Interviewer: The target is the flagellar protein FlbD from Actinomycetes, and the binder is an antibody Fv.

Target sequence: MITVTRLDSTRFAVNPDLIERIQESPDTTLHMVDGHVYVVREDMDAVIALVVDYRARVLGAAQALTSHAPAARTEV

Starting design: VH: QVQLTESGPGLVAPSQSLSITCTVSGFSLSTGEAHWVRQPPGKGLEWLVVILGDGSTNYNSALKSRLSISKDNSKSQVFLKMNSLQTDDTAMYYCARLFSPIYWGQGTTLTVSS VL: DIELTQSPATLSVTPGDSVSLSCRASQSIETQLHWYQQKSHESPRLLIKYARIRASGIPSRFSGSGSGTDFTLSINSVETEDFGMYFCQQDFGAQITFGGGTKLEIK

Folding the sequences together gives this model.
Amino acid sequence: MITVTRLDSTRFAVNPDLIERIQESPDTTLHMVDGHVYVVREDMDAVIALVVDYRARVLGAAQALTSHAPAARTEV
Amino acid sequence: QVQLTESGPGLVAPSQSLSITCTVSGFSLSTGEAHWVRQPPGKGLEWLVVILGDGSTNYNSALKSRLSISKDNSKSQVFLKMNSLQTDDTAMYYCARLFSPIYWGQGTTLTVSS
Amino acid sequence: DIELTQSPATLSVTPGDSVSLSCRASQSIETQLHWYQQKSHESPRLLIKYARIRASGIPSRFSGSGSGTDFTLSINSVETEDFGMYFCQQDFGAQITFGGGTKLEIK
């Protein structure tokens, strides 16, 4: 999940796997695969950065799990 | 291309009201937002107010009692009114977009002097 | 309201020096921090958006970093055109606020 901001300052989480496309006309809109459209304060570059950071955190957490359980998982 | 252009009276006397207009192009006021920001000479920036596409507004809480924003979507115009002007309201007044692609107008100078 | 504190107030440097400007928020604003340059008699110019993303047309010598409460604008090898005022701005809260500014001046 990534957190984005509506123009009125309220925040919500969106599933980045369900974003079909991001448009700037010039306002930034998130077009969801189910047809919903959200106007957000974050621009395209910022939303892309949020998605990249989310996926990086997921990979980092997965690596930490394999590193932090060596005593319990040292059998071959 | 987004453009914002401010126009105002330039000089007003203390206790009077400011009325300034922002004319916009390159986006729709029915969906996009517009802000007013001011800057006293040689000082920092102070955010005043936003009007959203749906007409809802949010004011700087310290100035809310003296500020009023409105718009005419069909004319692509945003209007700022400020009451009870004092000399410390002397500033450059900017119309801006601060959420979507960020863009600033050139500003209009207001001098409050007797 | 979320207060932004910029430091130093004035920074005197020779062209070619590398500098860092600080902006500290009174509470976490995540990455909702933008940096502007302003020269005399001009409108603010967006440099960095969302703490670390360079705006279009901004030279690569400008970079931003930080999240939460502590943010840094870095200028690698200052050029003569970089002298002027620098402001940070947040839009995390309902009240938009600006820092007091840092003046970058020639030594």

How does this design sit on FlbD?

Designer: Every structure and outcome here is a computed prediction, untested by experiment. Binder residues are marked HC or LC, for heavy or light chain, and numbered sequentially along each chain; unmarked residues are the target's.

The heavy chain surrounds the target loop carrying Pro26 and Asp27 and also covers Leu7. The light chain meets Arg11 on a strand, then follows the acidic run of Glu42, Asp43 and Asp45 into a helix. Both chains reach Arg41.

Interviewer: What would you expect from HC Phe27→Arg + HC Phe99→Ala + LC Arg52→Ala?

Designer: Much weaker predicted binding, so the start stands. Originally, HC Phe27 rests on Pro26, HC Phe99 lies against Leu7 and Arg41, and LC Arg52 forms a salt bridge with Asp53. The mutant cannot be placed reliably. Losing aromatic packing plausibly hurts, but no edit can be singled out.

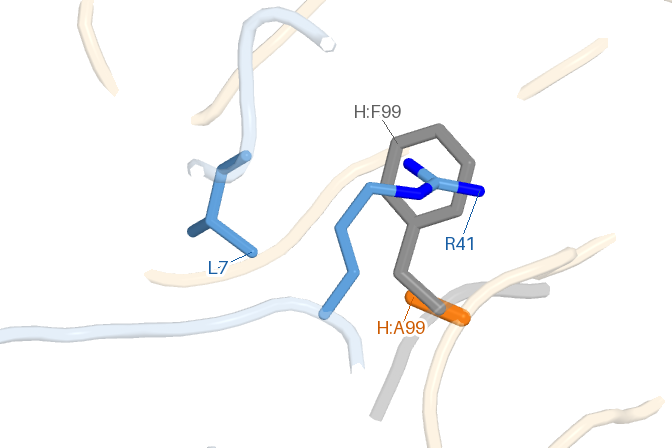
HC Phe99→Ala beside Leu7 and Arg41, with the old side chain gray, the new one orange and target residues blue. Each close-up shows one of several predicted models, with close polar atoms joined by dashes; only those that persist from model to model count as bonds in the text.

Interviewer: Is HC Pro101→Leu + LC Lys49→Tyr predicted to be an improvement?

Designer: No, a large step backward. HC Pro101 sits against Pro26, while the framework residue LC Lys49 pairs with Asp43 and Asp45. Tyrosine cannot supply that positive charge, a possible cause, though the mutant's pose is uncertain and the leucine may contribute.

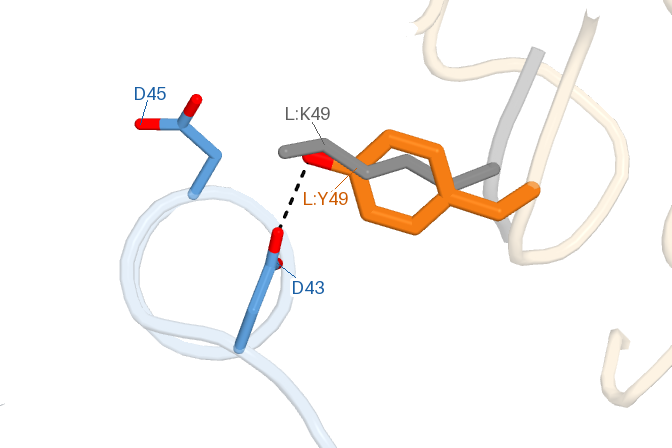
LC Lys49→Tyr with target Asp43 and Asp45.

Interviewer: Does HC Pro101→Ser + LC Tyr50→Ile compromise binding?

Designer: Yes, it is predicted to. LC Tyr50 hydrogen-bonds to the Arg41 backbone and lies over Glu42 and Ala46. Replacing both that ring and the proline facing Pro26 may spoil the fit, but there is no dependable structure to show how.

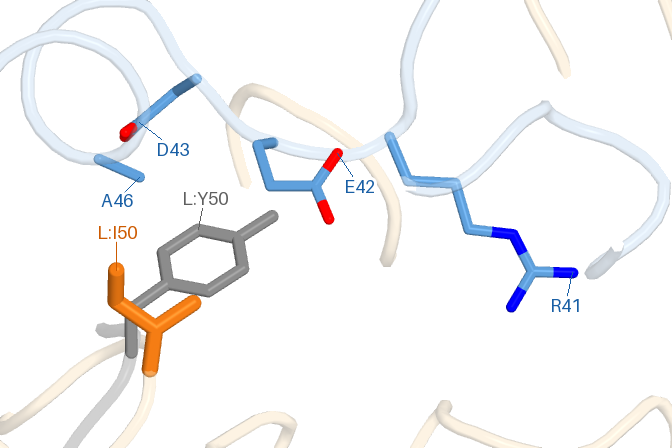
LC Tyr50→Ile with target Arg41, Glu42, Asp43 and Ala46.

Interviewer: Suppose HC Glu33→Gln were present. Would this be a poorer binder?

Designer: No, a better one by prediction, and it becomes the best design so far. The glutamate, in CDR-H1, puts a negative charge near Asp27. Glutamine is similar in size but neutral, and only grazes Leu7 and Asp27. Relief of repulsion probably explains the gain, even though HC Thr31 loses its hydrogen bond to Asp27.

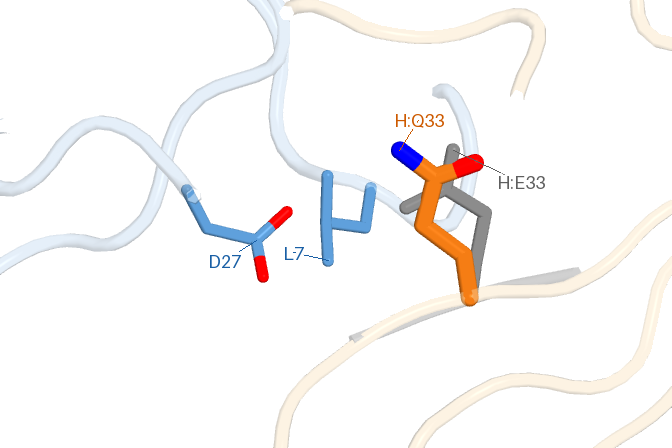
HC Glu33→Gln with target Leu7 and Asp27.

Interviewer: If HC Phe27→Gln + LC Tyr50→His + LC Phe92→Glu were the only differences from that design, would binding remain the same?

Designer: No, predicted binding falls sharply. The original rings cover Pro26, the Glu42 and Ala46 patch, and Arg11, respectively. More polar replacements may sacrifice that packing, although no trustworthy pose emerges.

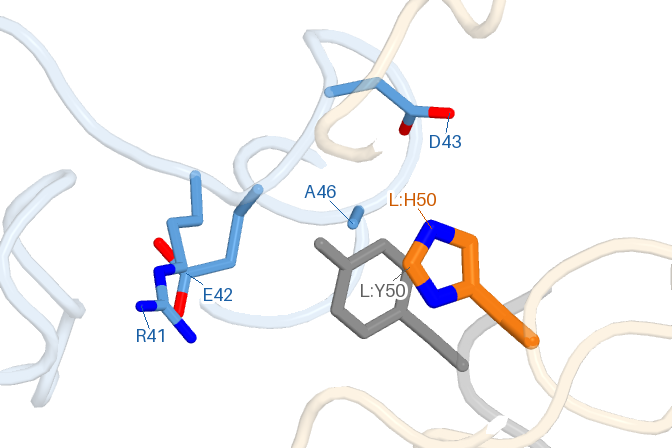
LC Tyr50→His with target Arg41, Glu42, Asp43 and Ala46.

Interviewer: What should I expect from HC Gly26→Tyr + LC Ile53→Val?

Designer: Expect much weaker binding. The tyrosine, like the glycine, only brushes Pro26. In CDR-L2, LC Ile53 rests on Asp45 and Ala46 of the helix, whereas the shorter valine keeps no stable contact. LC Lys49 also loses its salt bridge to Asp45, and hydrogen bonds from HC Ser100 to Arg41 and LC Gln32 to Thr5 disappear, suggesting a wider loosening.

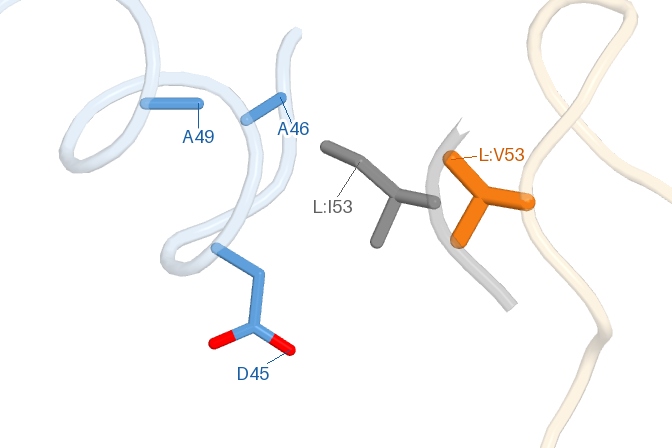
LC Ile53→Val with target Asp45, Ala46 and Ala49.

Interviewer: Would HC Asn58→Tyr + HC Pro101→Met + LC Ile96→Leu improve on the best design so far?

Designer: Yes, a predicted improvement, and all three are carried forward. HC Tyr58 reaches Asp8, where asparagine had no lasting contact. The flexible HC Met101, in CDR-H3, keeps Pro26 and adds Glu24, while LC Leu96 newly skims Arg41. HC Gln33 gains a hydrogen bond to Asp27, and HC Ser100 trades one with the Arg41 backbone for one with the Pro26 backbone. A closer fit around that loop may be responsible, but the credit belongs to the set.

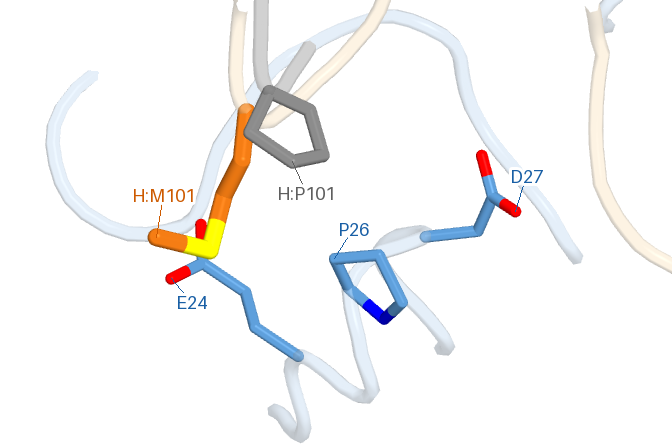
HC Pro101→Met with target Glu24, Pro26 and Asp27.

Interviewer: Does LC Tyr50→Phe compromise binding?

Designer: No, it roughly matches in the predictions, so the tyrosine stays. Phenylalanine loses the hydrogen bond to the Arg41 backbone but still covers Glu42 and Ala46. The hydroxyl therefore looks dispensable.

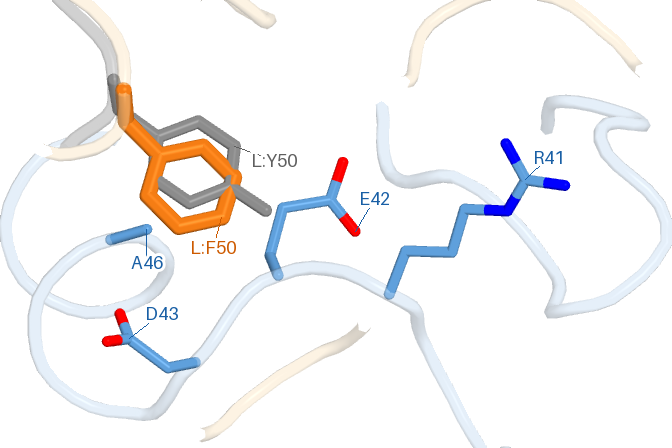
LC Tyr50→Phe with target Arg41, Glu42, Asp43 and Ala46.

Interviewer: Suppose the design carried HC Tyr58→Asn + HC Met101→Arg. Would it bind more poorly?

Designer: No, it is modelled as about equally good, and is not adopted. The Asp8 contact goes, and arginine exchanges methionine's Pro26 packing for salt bridges with Glu24, Asp43 and Asp45. Gains and losses may cancel, or the cost of pulling charges out of water may offset the bridges.

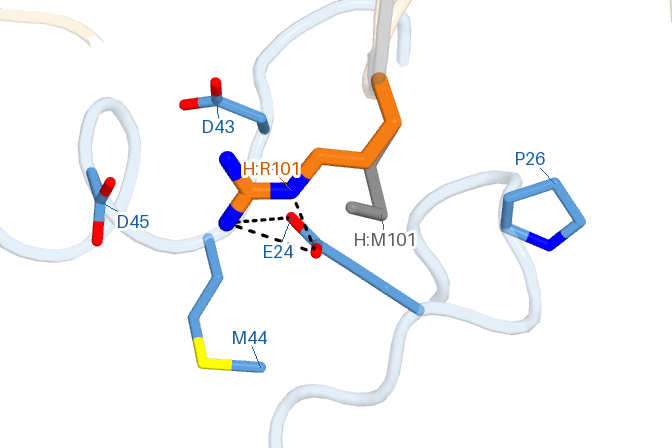
HC Met101→Arg with target Glu24, Pro26, Asp43, Met44 and Asp45.

Interviewer: With HC Phe99→Tyr as the only difference, would binding remain the same?

Designer: Yes, about the same by prediction, so phenylalanine remains. Either ring lies against Leu7 and Arg41. The added hydroxyl hydrogen-bonds to Arg41, but perhaps merely replaces a bond to water.

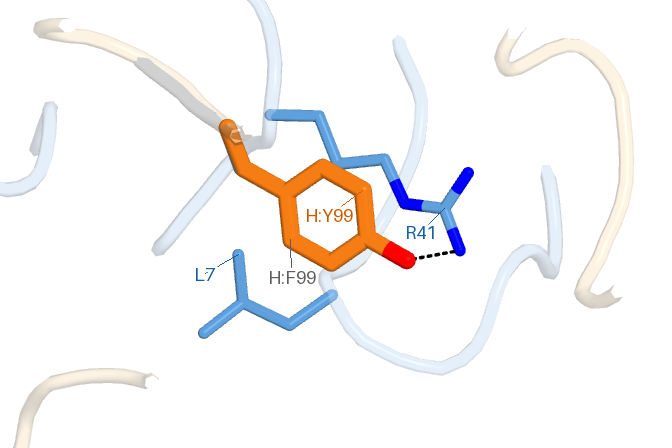
HC Phe99→Tyr with target Leu7 and Arg41.

Interviewer: What would you expect of HC Leu52→Ser + HC Tyr58→Gly?

Designer: Expect roughly unchanged binding; neither edit is kept. In CDR-H2, leucine's packing against Leu7 and Asp8 dwindles to a faint touch on Leu7, and glycine gives up tyrosine's contact with Asp8. This edge seems to contribute little, which also makes HC Tyr58 a less likely source of the earlier gain.

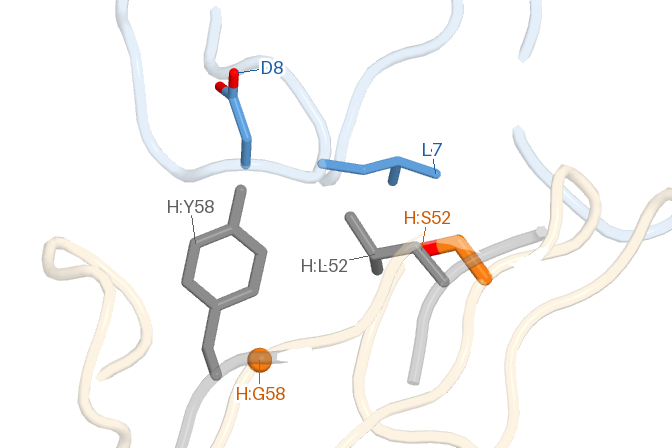
HC Leu52→Ser + HC Tyr58→Gly with target Leu7 and Asp8.

Interviewer: Is LC Gly93→Arg predicted to be an improvement?

Designer: No, a step backward. Both residues make only glancing contact with Ser9 and Arg41, so the contacts don't explain it. CDR-L3 may need glycine's backbone freedom, or a positive charge may sit poorly near Arg41.

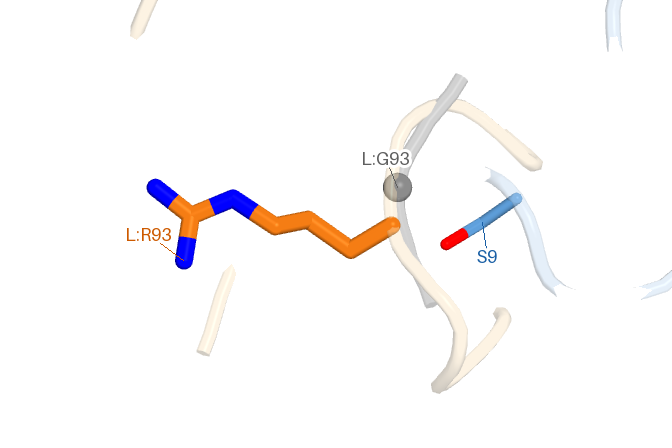
LC Gly93→Arg with target Ser9.

Interviewer: Does HC Thr31→Val + HC Ser100→His + LC Tyr50→His compromise binding?

Designer: Yes, severely, according to the prediction. The small HC Ser100 hydrogen-bonds with Thr28 and the backbones of Pro26 and Arg41. Histidine there presses against Asp27, Thr28 and Asp43 but keeps only a bond to the Thr28 backbone, suggesting it is too bulky. LC His50 retains tyrosine's packing without its bond to Arg41, and HC Val31, like threonine, hardly meets Asp27. The blame cannot be divided.

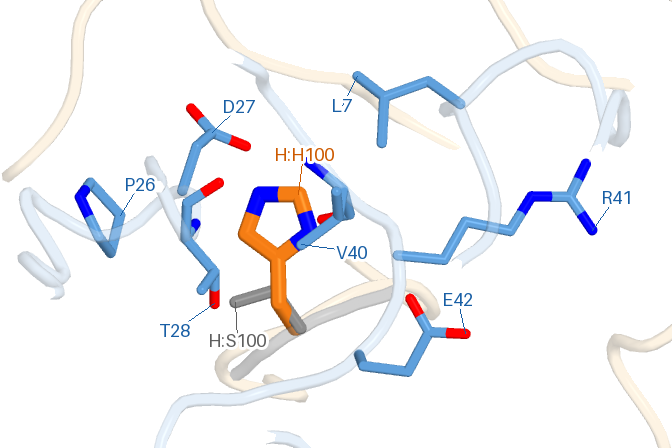
HC Ser100→His among target residues including Pro26, Asp27, Thr28 and Arg41.

Interviewer: Suppose HC Tyr58→His + HC Met101→Arg were present. Would the mutant be a poorer binder?

Designer: No, its computed binding is about as good, and the best design so far stands. Histidine has less contact with Asp8 than tyrosine does. Arginine this time preserves the packing against Glu24 and Pro26 while bridging to Glu24, Asp43 and Asp45. Again, extra charge pairs come with no net gain.

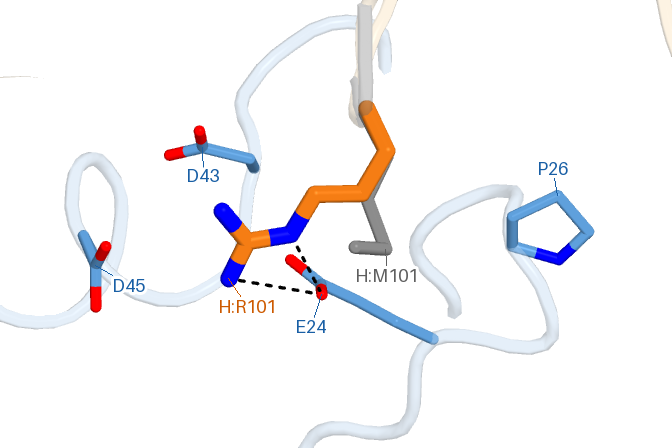
HC Met101→Arg with target Glu24, Pro26, Asp43 and Asp45.

Interviewer: Would binding stay the same with HC Phe99→Glu + LC Glu30→Leu + LC Arg52→Phe?

Designer: No, it is predicted to drop greatly. HC Glu99 gains a salt bridge to Arg41 but abandons Leu7, LC Leu30 forfeits the salt bridge to Arg11, and HC Gln33 loses its bond to Asp27. LC Arg52 by now only grazes Ala49, as does its replacement. The new charge pair apparently cannot repay the combined losses.

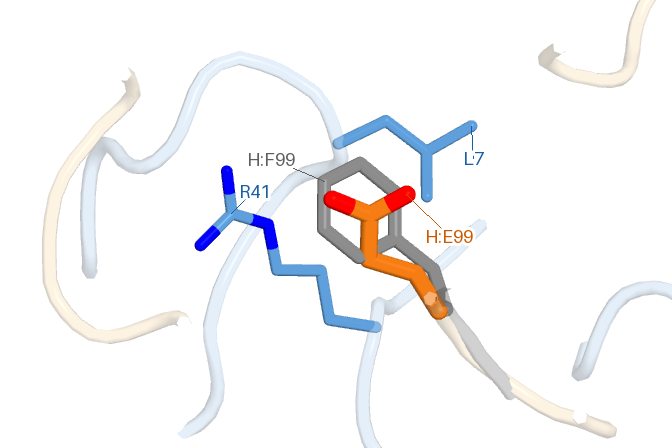
HC Phe99→Glu with target Leu7 and Arg41.

Interviewer: What would you expect from HC Arg97→Met + LC Gln32→His?

Designer: Expect stronger binding; this becomes the best design so far. Methionine keeps arginine's packing against Pro26 while giving up its salt bridge to Asp27. In CDR-L1, the glutamine only skims Thr5, Arg11 and Glu42 at this stage, whereas histidine hydrogen-bonds to Arg11 and rests on Glu42. HC Thr31 also gains hydrogen bonds to the Ser25 and Asp27 backbones. Either edit, or both, could drive the gain.

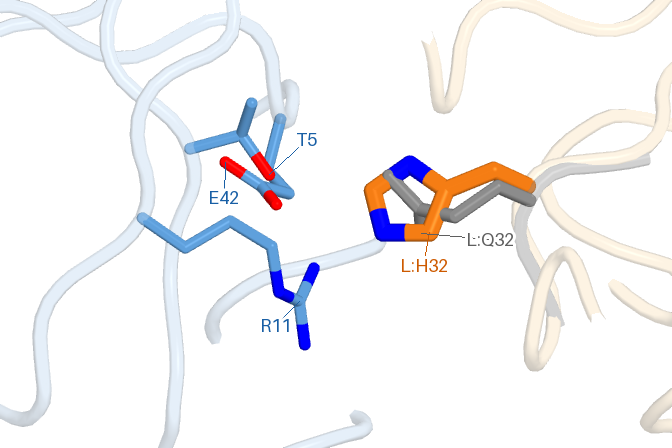
LC Gln32→His with target Thr5, Arg11 and Glu42.

Interviewer: Is HC Gln33→Glu + HC Phe99→Tyr + HC Met101→Ser an improvement on that?

Designer: No, a large predicted step backward, with no reliable pose. Glutamate returns a negative charge to where glutamine bonds with Asp27, and serine lacks methionine's reach across Glu24 and Pro26. Since HC Phe99→Tyr alone is neutral in an earlier design, those two edits are the likelier causes.

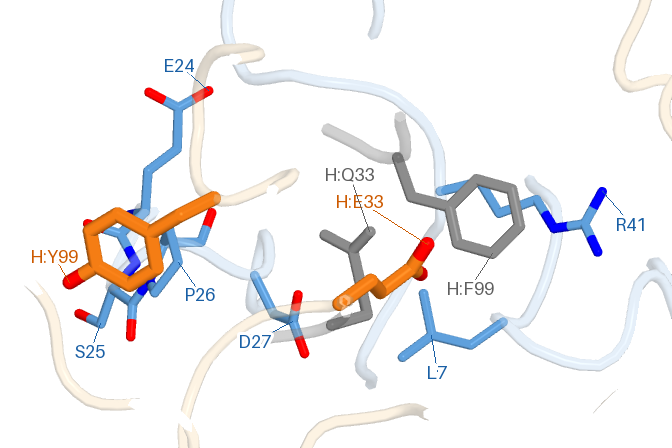
HC Phe99→Tyr + HC Gln33→Glu, laid onto the earlier design's pose, with target Leu7, Glu24, Ser25, Pro26, Asp27 and Arg41.

Interviewer: Which design is best overall?

Designer: The one carrying HC Glu33→Gln + HC Asn58→Tyr + HC Arg97→Met + HC Pro101→Met + LC Gln32→His + LC Ile96→Leu. It is predicted to bind far better than the start, with a confidently modelled interface.

Final design: VH: QVQLTESGPGLVAPSQSLSITCTVSGFSLSTGQAHWVRQPPGKGLEWLVVILGDGSTYYNSALKSRLSISKDNSKSQVFLKMNSLQTDDTAMYYCAMLFSMIYWGQGTTLTVSS VL: DIELTQSPATLSVTPGDSVSLSCRASQSIETHLHWYQQKSHESPRLLIKYARIRASGIPSRFSGSGSGTDFTLSINSVETEDFGMYFCQQDFGAQLTFGGGTKLEIK

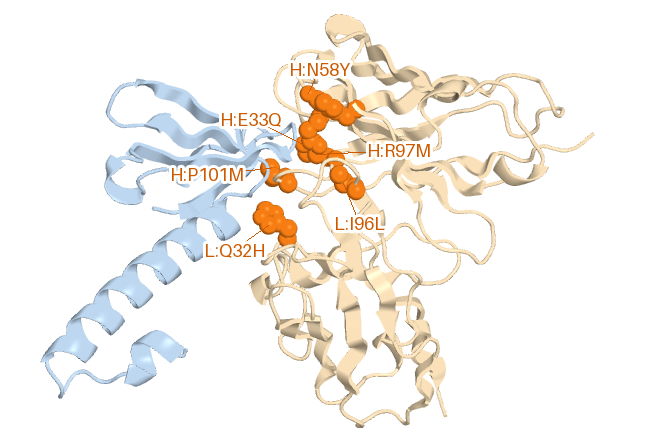
The final complex, with the target pale blue, the binder pale orange and side chains that differ from the start as orange spheres.

Interviewer: So what does this target want from a binder?

Designer: Around Pro26 and Asp27, the predictions favor nonpolar packing and neutral hydrogen bonds. HC Gln33 has the clearest support. HC Phe27, HC Met97, HC Met101 and the small HC Ser100 fit the picture, though their evidence comes from combined edits. Leu7 and Arg41 appear to want an aromatic ring at HC position 99, and Glu42 and Ala46 one at LC position 50; phenylalanine or tyrosine serves at either.

The favored light chain offers LC Glu30, LC His32 and LC Phe92 to Arg11, LC Lys49 to Asp43 and Asp45, and LC Ile53 to the helix. HC positions 52 and 58 are forgiving, and extra salt bridges from HC position 101 bring no evident advantage. The predictions argue against an acid beside Asp27, arginine in place of LC Gly93, and combinations that strip away the central rings or crowd the site of HC Ser100.